The target is an HNH endonuclease, or possibly one domain of it: MKLEIELVPKTAWFTNLRSHLSKSNWDVVRKKCYAKANYKCEICGGKGTKHPVECHEIWDFGNGKITLKGLIALCPSCHEVKHIGLAGIRGRGEIALRHFMKVNGVSRQIAEQYVKEAFALYHERSKREKWELDVRYLDEYLSND

The starting antibody Fv, with heavy (HC) and light (LC) chains each numbered sequentially: VH: QVQLVQSGAEVKKPGASVKVSCKASGYTFAKHGIHWVRQAPGQGLEWIGKIRPDDGNTHFNQKFEDRATLTVDRSTSTVYMELSSLRSEDTAVYYCAKRLFLAFGYWGQGTTVTVSS VL: DIQMTQSPSSLSASVGDRVTITCRTSGNVERELAWYQQKPGKAPKLLIYNANLLGDAVPSRFSGSGSGTDYTLTISSLQPEDFATYYCQHNINYPRTFGGGTKVEIK

Predicted starting complex, target first:
């Protein structure tokens, strides 16, 4: 899939870098993320109207450890798909699913099965209560100091 | 593997200068600032300043600004800290350090500088 | 400059004890706070960065917490190799400053 969904476990309280970094450091990280992508979505090449792209974390989950592996700039529509659970809560689940289908070139049946599997993995990972976080990837973004 | 290796111990008289080296390996030298921290005998840690190898940009603790000089040799991946007009209170162990995500994750072994008459 | 006040300055504890060290800052450091362990004759070793993240190969008995101006290092069950001096340090701005240290001694 060109646009993938990886849902962050409910027990992983540190998945939002913004809430764990100082405001100034988050601003450095997100602006570098945008600039590296030339302010266009790295998946679909599009951009939003008010905010061209948003910075999204790429996490690896394994062995009780959550590792930051990258940052990706996404248009608001691709970013909404990444948070399809929240989109559903906000009444935007159908819009997010249609965008997923369009970007990936897949039928509704394939998309619905993929989403079902993504939630199954989310529920399984959410059984773990304790995670170690590794964000050393951010050294690339904050190296100048 | 990141490694910082410092030059050996120095004994100096008051009024002299000392130049301590810090040779870095195991990472992209130009991309990361090198910081200097000292520790007087029986005392805590004191930040001296930092240098960015890519452009030579420096930032100093105001206490040391008039006496400390930081330079870099990119060809040898080495940073130098020079402290002039030495006083007995400059007797300390001097460390170089590299950041790991906003903290000093990598430290040199330390260089003892003794200033005595 | 941000002043870093550690407490206590020293403590005596036995193997197996829970040890808690506090670091209070004169201004909000926004979780840009680190903890170091230092043994005599050795360079400081990073234990905790960004208030609560473990450094490389740091045992899980070490943990950090706090936000704003109040931060805590906890050793859940003290081991013989944990007798050392501990320092906090902020990274929010210049100059970088360290706490005065907490010496943990065997009882």
């Amino acid at each position: 899939m060109k646009l993938e969904i990886e849902l962050v476990p409910k027990t992983a309280w540190f998945t939002n870098l913004r809430s764990h970094l100082s405001k100034s450091n988050w601003d450095v990280v997100r602006k570098k993320c945008y600039a590296k992508a030339n302010y266009k979505c790295e998946i679909c090449g599009g951009k939003g109207t008010k905010h061209p792209v948003e910075c999204h974390e790429i996490w690896d989950f394994g062995n009780g450890k959550i590792t930051l592996k990258g940052l990706i700039a996404l248009c608001p529509s691709c970013h909404e798909v990444k948070h399809i659970g929240l989109a559903g809560i906000r009444g935007r689940g159908e819009i997010a699913l249609r965008h997923f289908m369009k970007v990936n070139g897949v039928s509704r049946q394939i998309a619905e099965q993929y989403v079902k599997e993504a939630f199954a993995l989310y529920h399984e990972r959410s059984k773990r209560e304790k995670w170690e976080l590794d964000v050393r990837y951010l050294d690339e973004y904050l190296s100048n100091d | 593997q990141v490694q910082l290796v410092q030059s050996g111990a120095e004994v100096k008289k008051p009024g002299a200068s000392v130049k301590v080296s810090c040779k870095a390996s195991g990472y992209t030298f130009a991309k990361h600032g090198i910081h200097w921290v000292r520790q007087a005998p029986g005392q805590g840690l004191e930040w001296i300043g930092k240098i960015r190898p890519d452009d030579g940009n420096t930032h100093f603790n105001q206490k040391f600004e008039d006496r400390a000089t930081l330079t870099v040799d990119r060809s040898t991946s080495t940073v130098y800290m020079e402290l002039s007009s030495l006083r007995s209170e400059d007797t300390a162990v001097y460390y170089c350090a590299k950041r790991l995500f906003l903290a000093f994750g990598y430290w040199g072994q330390g260089t003892t500088v003794t200033v005595s008459s | 400059d941000i002043q870093m006040t550690q407490s206590p300055s020293s403590l005596s504890a036995s193997v197996g004890d829970r040890v808690t060290i506090t670091c209070r800052t004169s201004g909000n450091v926004e979780r840009e706070l680190a903890w170091y362990q230092q043994k005599p004759g050795k360079a400081p070793k990073l234990l905790i960065y960004n208030a609560n993240l473990l450094g490389d190969a740091v045992p899980s008995r070490f943990s950090g917490s706090g936000s704003g101006t109040d931060y805590t290092l906890t050793i859940s069950s003290l081991q013989p190799e944990d007798f050392a001096t501990y320092y906090c340090q902020h990274n929010i701005n210049y100059p970088r400053t360290f706490g005065g240290g907490t010496k943990v001694e065997i009882k």

All structures here were computed, as was every verdict on whether binding strengthened, weakened or held; nothing was measured.

The first mutant carried HC R99K, and predicted affinity rose. This CDR-H3 arginine had formed a salt bridge with target D145 and hydrogen-bonded to the backbone of L142 and D145. Lysine kept the bridge and its packing against D145 but dropped the hydrogen bonds. LC Y49 newly packed against target V135 while other packing was lost, so the source of the gain was unclear. K99 was carried forward.

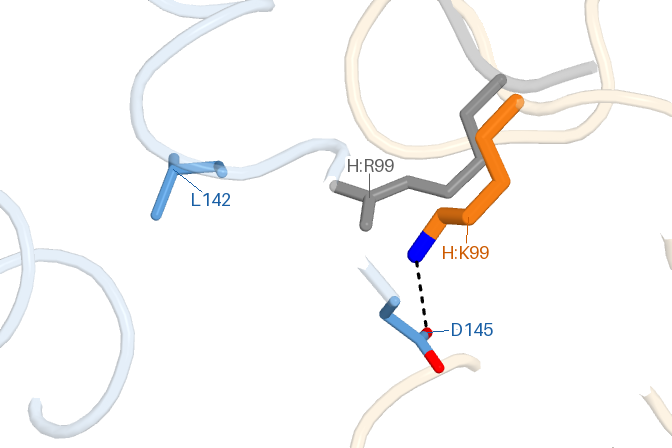
HC R99K beside target L142 and D145, with the old side chain gray, the new one orange and target residues blue. Only one of the repeated predictions is pictured each time, with dashes for its possible hydrogen bonds; the description keeps to bonds found in a majority of the models.

With HC K99L, computed binding went down sharply. The lysine's salt bridge to target D145 had no possible counterpart in leucine, and the complex could not be modelled reliably. Since both arginine and lysine had served, positive charge was probably what mattered.

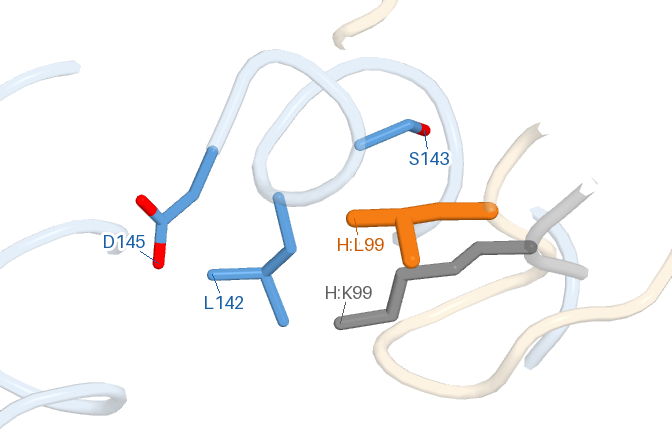
HC K99L with target L142, S143 and D145.

HC R52L left predicted affinity about level. Arginine and leucine alike only grazed target N144 from CDR-H2, suggesting that little depended on this side chain, although HC K50 lost its salt bridge to target D145. Arginine stayed.

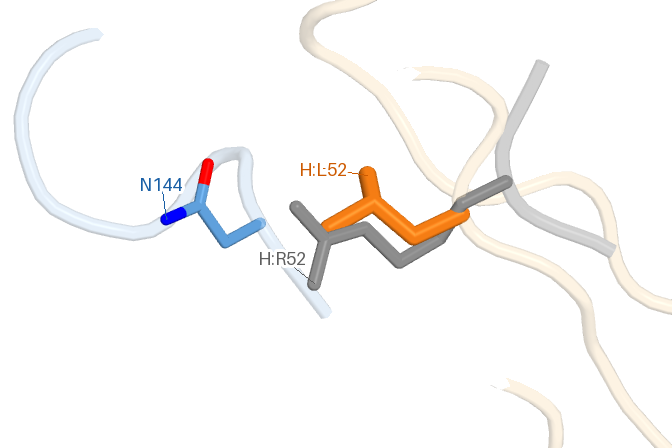
HC R52L near target N144.

The framework replacement LC Y49H was predicted to destabilize the complex. Tyrosine had rested against target V135, and the smaller, more polar histidine may have suited that surface less well, but its pose was too uncertain to tell.

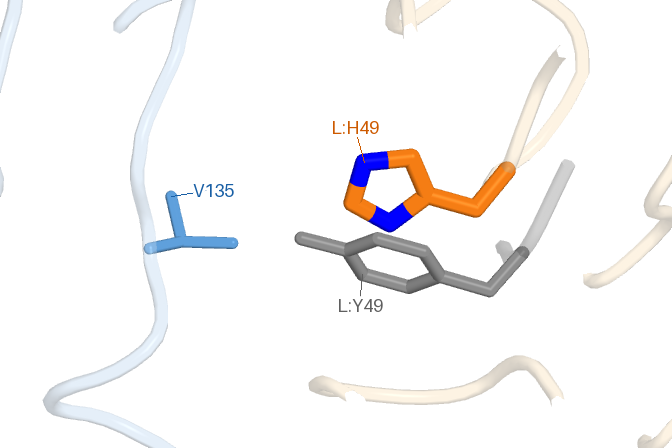
LC Y49H and target V135.

Pairing HC H32K with LC Y49L made predicted affinity fall. In CDR-H1, histidine had packed against and hydrogen-bonded to target S143; lysine bonded to the D139 backbone instead. The leucine lost tyrosine's contact with target V135 and found no stable substitute. Either change could have been responsible.

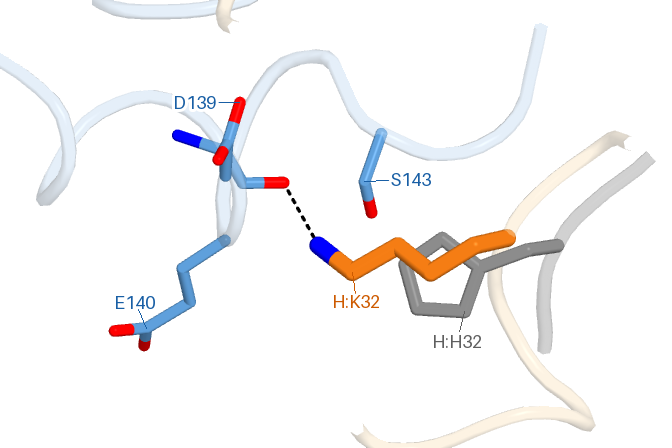
HC H32K among target D139, E140 and S143.

Computed binding hardly moved with HC F101G. This CDR-H3 residue stopped packing against target R136 but kept its backbone hydrogen bond to D139, which needs no side chain. The ring apparently offered little net benefit, though the best design so far retained it.

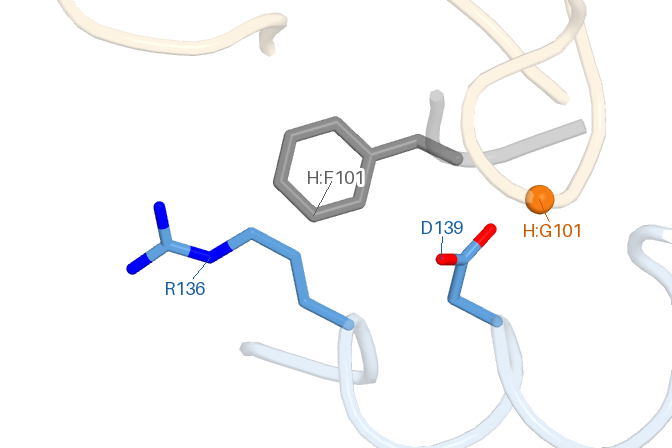
HC F101G with target R136 and D139.

For LC D56S, predicted affinity fell. The CDR-L2 aspartate had formed a salt bridge with R136, in a target helix, whereas serine made no lasting contact. It was probably too short to compensate for the missing charge with a hydrogen bond.

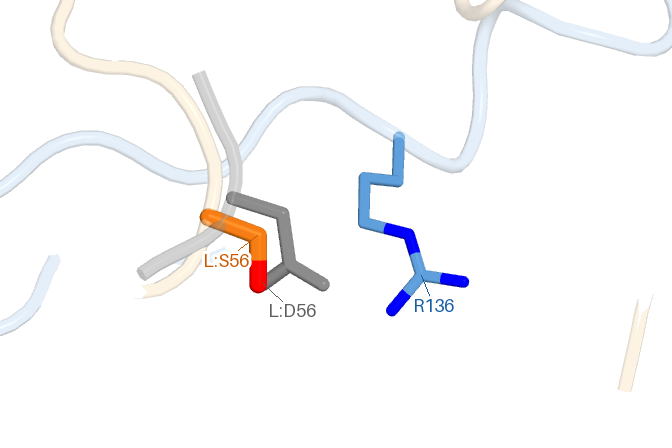
LC D56S and target R136.

HC K31S together with HC L100I was predicted to destabilize the complex. Before and after, position 31 only brushed the target around S143 and N144, and position 100 only brushed D139. The cost may have been indirect, since HC K50 lost its salt bridge to target D145 and HC K99 its packing there, but neither replacement was tested alone.

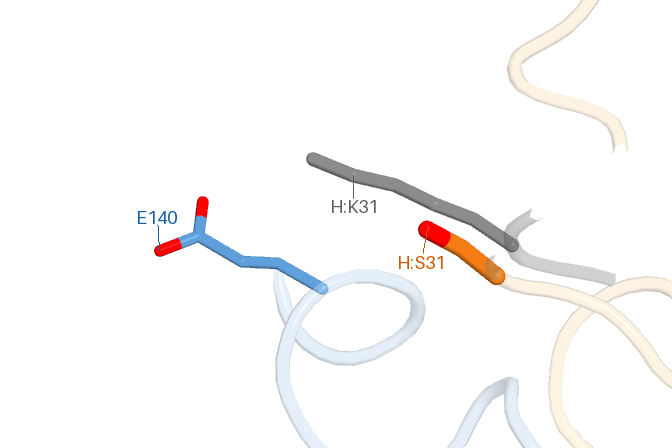
HC K31S near target E140.

LC E32S sent computed binding steeply down. The CDR-L1 glutamate had packed against target S22 and hydrogen-bonded to both S22 and N25. Serine yielded no trustworthy pose, suggesting that a small hydroxyl could not replace the carboxylate.

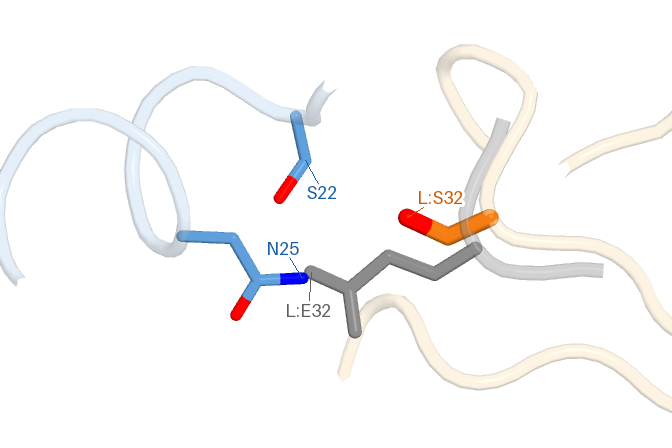
LC E32S with target S22 and N25.

The next mutant combined HC G33A with LC L54R, and predicted affinity rose. Glycine had only skimmed target S143 to D145; alanine hydrogen-bonded through its backbone to S143 and N144 and packed against N144, perhaps by steadying CDR-H1. In CDR-L2, arginine replaced a leucine that had no consistent contact and formed a salt bridge with E132, on a target strand. Meanwhile HC K99 traded its salt bridge with target D145 for a backbone hydrogen bond. Both replacements were kept, their separate contributions unknown.

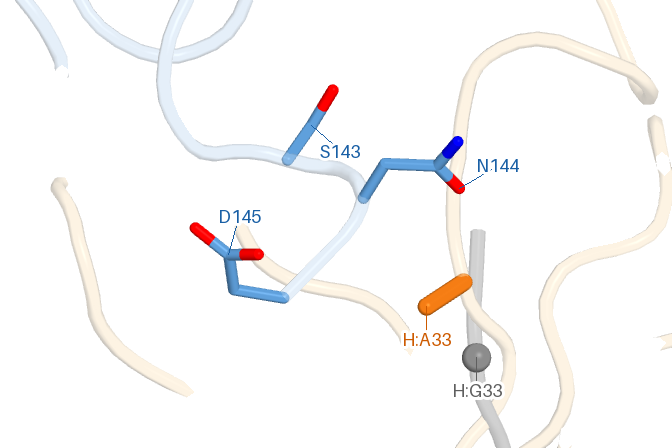
HC G33A alongside target S143, N144 and D145.

Computed binding went down when HC L100V was joined to LC Y49L. Valine gained packing against target R136, where leucine had merely grazed D139. However, LC position 49 lost both its packing against target V135 and a hydrogen bond to that residue's backbone. This seemed the likelier cause, though the pair could not establish it.

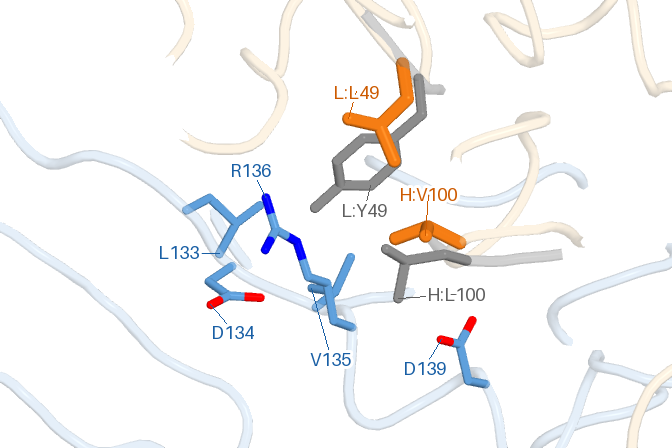
LC Y49L and HC L100V with target L133 to R136 and D139.

LC Y49Q alone was predicted to destabilize the complex. Glutamine can donate a hydrogen bond, yet it kept neither of tyrosine's contacts with target V135, and HC L102 also came away from target L142. Taken with the histidine and leucine mutants, this suggested that tyrosine's size and hydroxyl were useful together.

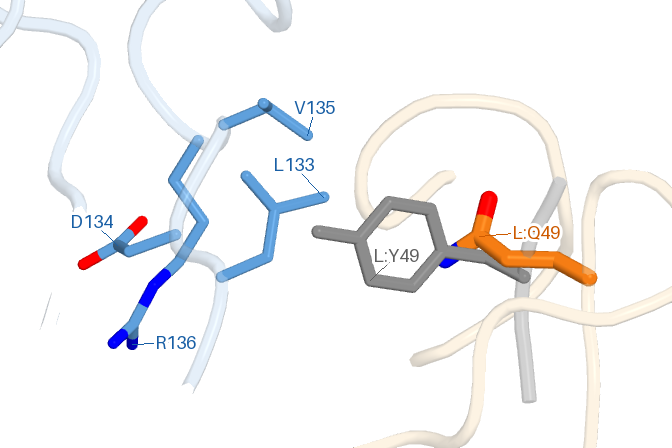
LC Y49Q beside target L133 to R136.

With HC F101V, predicted affinity rose. Valine preserved the packing against target R136 and the backbone hydrogen bond to D139. HC L100 now packed against R136 too, although LC Y49 stopped packing against target V135 and HC K50 lost a hydrogen bond to the target N144 backbone. A compact branched side chain may have fitted more easily than the ring while supplying contact that glycine could not. Valine joined the best design so far.

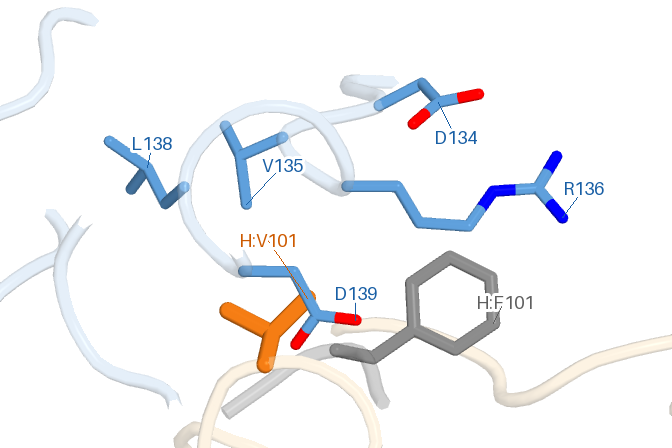
HC F101V with target D134 to R136, L138 and D139.

Computed binding went up with LC E32D. Aspartate gave up glutamate's contacts with target S22 but kept the hydrogen bond to N25. Elsewhere, HC H32 gained a hydrogen bond to target S143 as HC K31 lost one, HC K99 packed against S143, and HC V101 reached target L138. The shorter carboxylate may have let the Fv settle more closely, and it was retained.

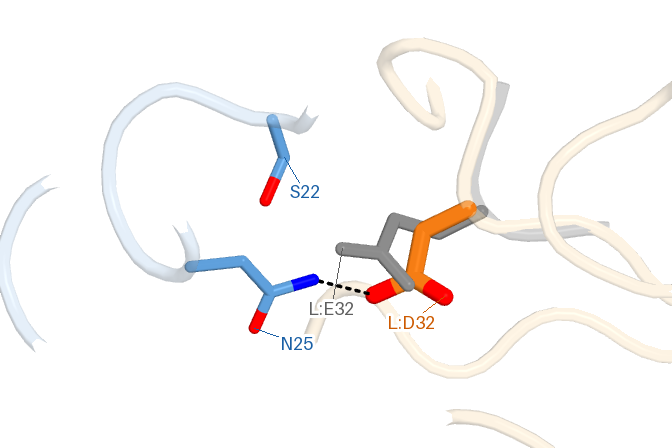
LC E32D with target S22 and N25.

LC D56N left computed binding essentially unchanged. The salt bridge to target R136 became a hydrogen bond. Given the earlier loss with serine, reaching the arginine seemed to matter more than carrying a charge. Aspartate remained.

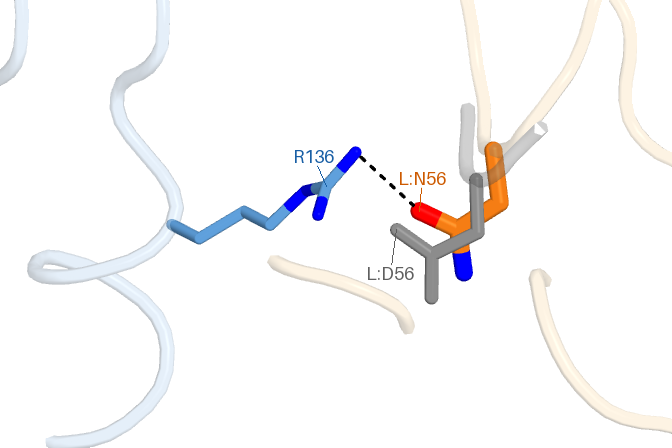
LC D56N and target R136.

Predicted affinity held about steady with HC H32Y. Tyrosine lost histidine's hydrogen bond to target S143 but packed against both S143 and D139, while HC K99 stopped packing against S143. The exchanges apparently balanced, and histidine stayed.

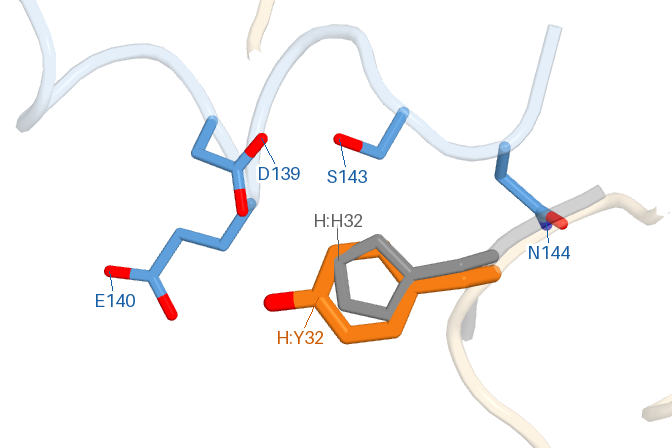
HC H32Y among target D139, E140, S143 and N144.

The best design overall carried HC G33A, R99K and F101V with LC E32D and L54R. Its interface was modelled with confidence, and its predicted affinity was far above that of the start.

Its sequence was: VH: QVQLVQSGAEVKKPGASVKVSCKASGYTFAKHAIHWVRQAPGQGLEWIGKIRPDDGNTHFNQKFEDRATLTVDRSTSTVYMELSSLRSEDTAVYYCAKKLVLAFGYWGQGTTVTVSS VL: DIQMTQSPSSLSASVGDRVTITCRTSGNVERDLAWYQQKPGKAPKLLIYNANLRGDAVPSRFSGSGSGTDYTLTISSLQPEDFATYYCQHNINYPRTFGGGTKVEIK

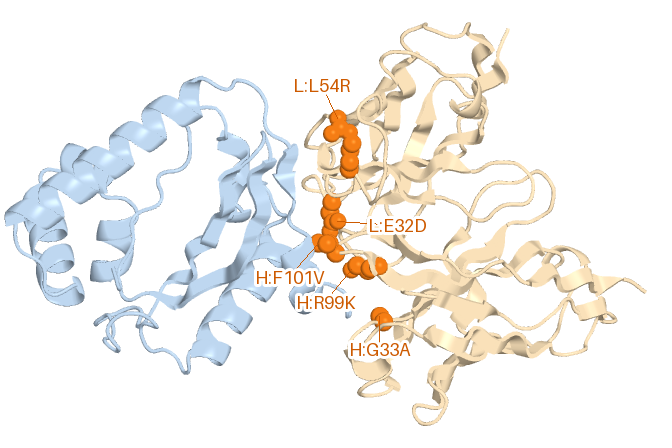
The whole final complex, with the target pale blue, the Fv pale orange and side chains that differ from the start as orange spheres.

The predictions favored positive charge around the target's terminal D145: lysine at HC 99, with HC K50 and LC R96 supplying the final salt bridges. Along the target's S143 and N144 they favored a ring at HC 32, either histidine or tyrosine, and alanine at HC 33, which was tested only alongside the LC arginine at 54 that paired with target E132. Against the target helix from R136 to L142, they preferred compact valine at HC 101, flanked by HC L102 on L142 and an HC K98 salt bridge to D139. Target R136 also called for aspartate or asparagine at LC 56, and target N25 for a carboxylate at LC 32, preferably aspartate.

They argued most strongly against leucine at HC 99 and serine at LC 32, and also against serine at LC 56. Every mutant that removed LC Y49 lowered predicted affinity, so it was best left alone, even though its contacts with target V135 did not persist in the final model.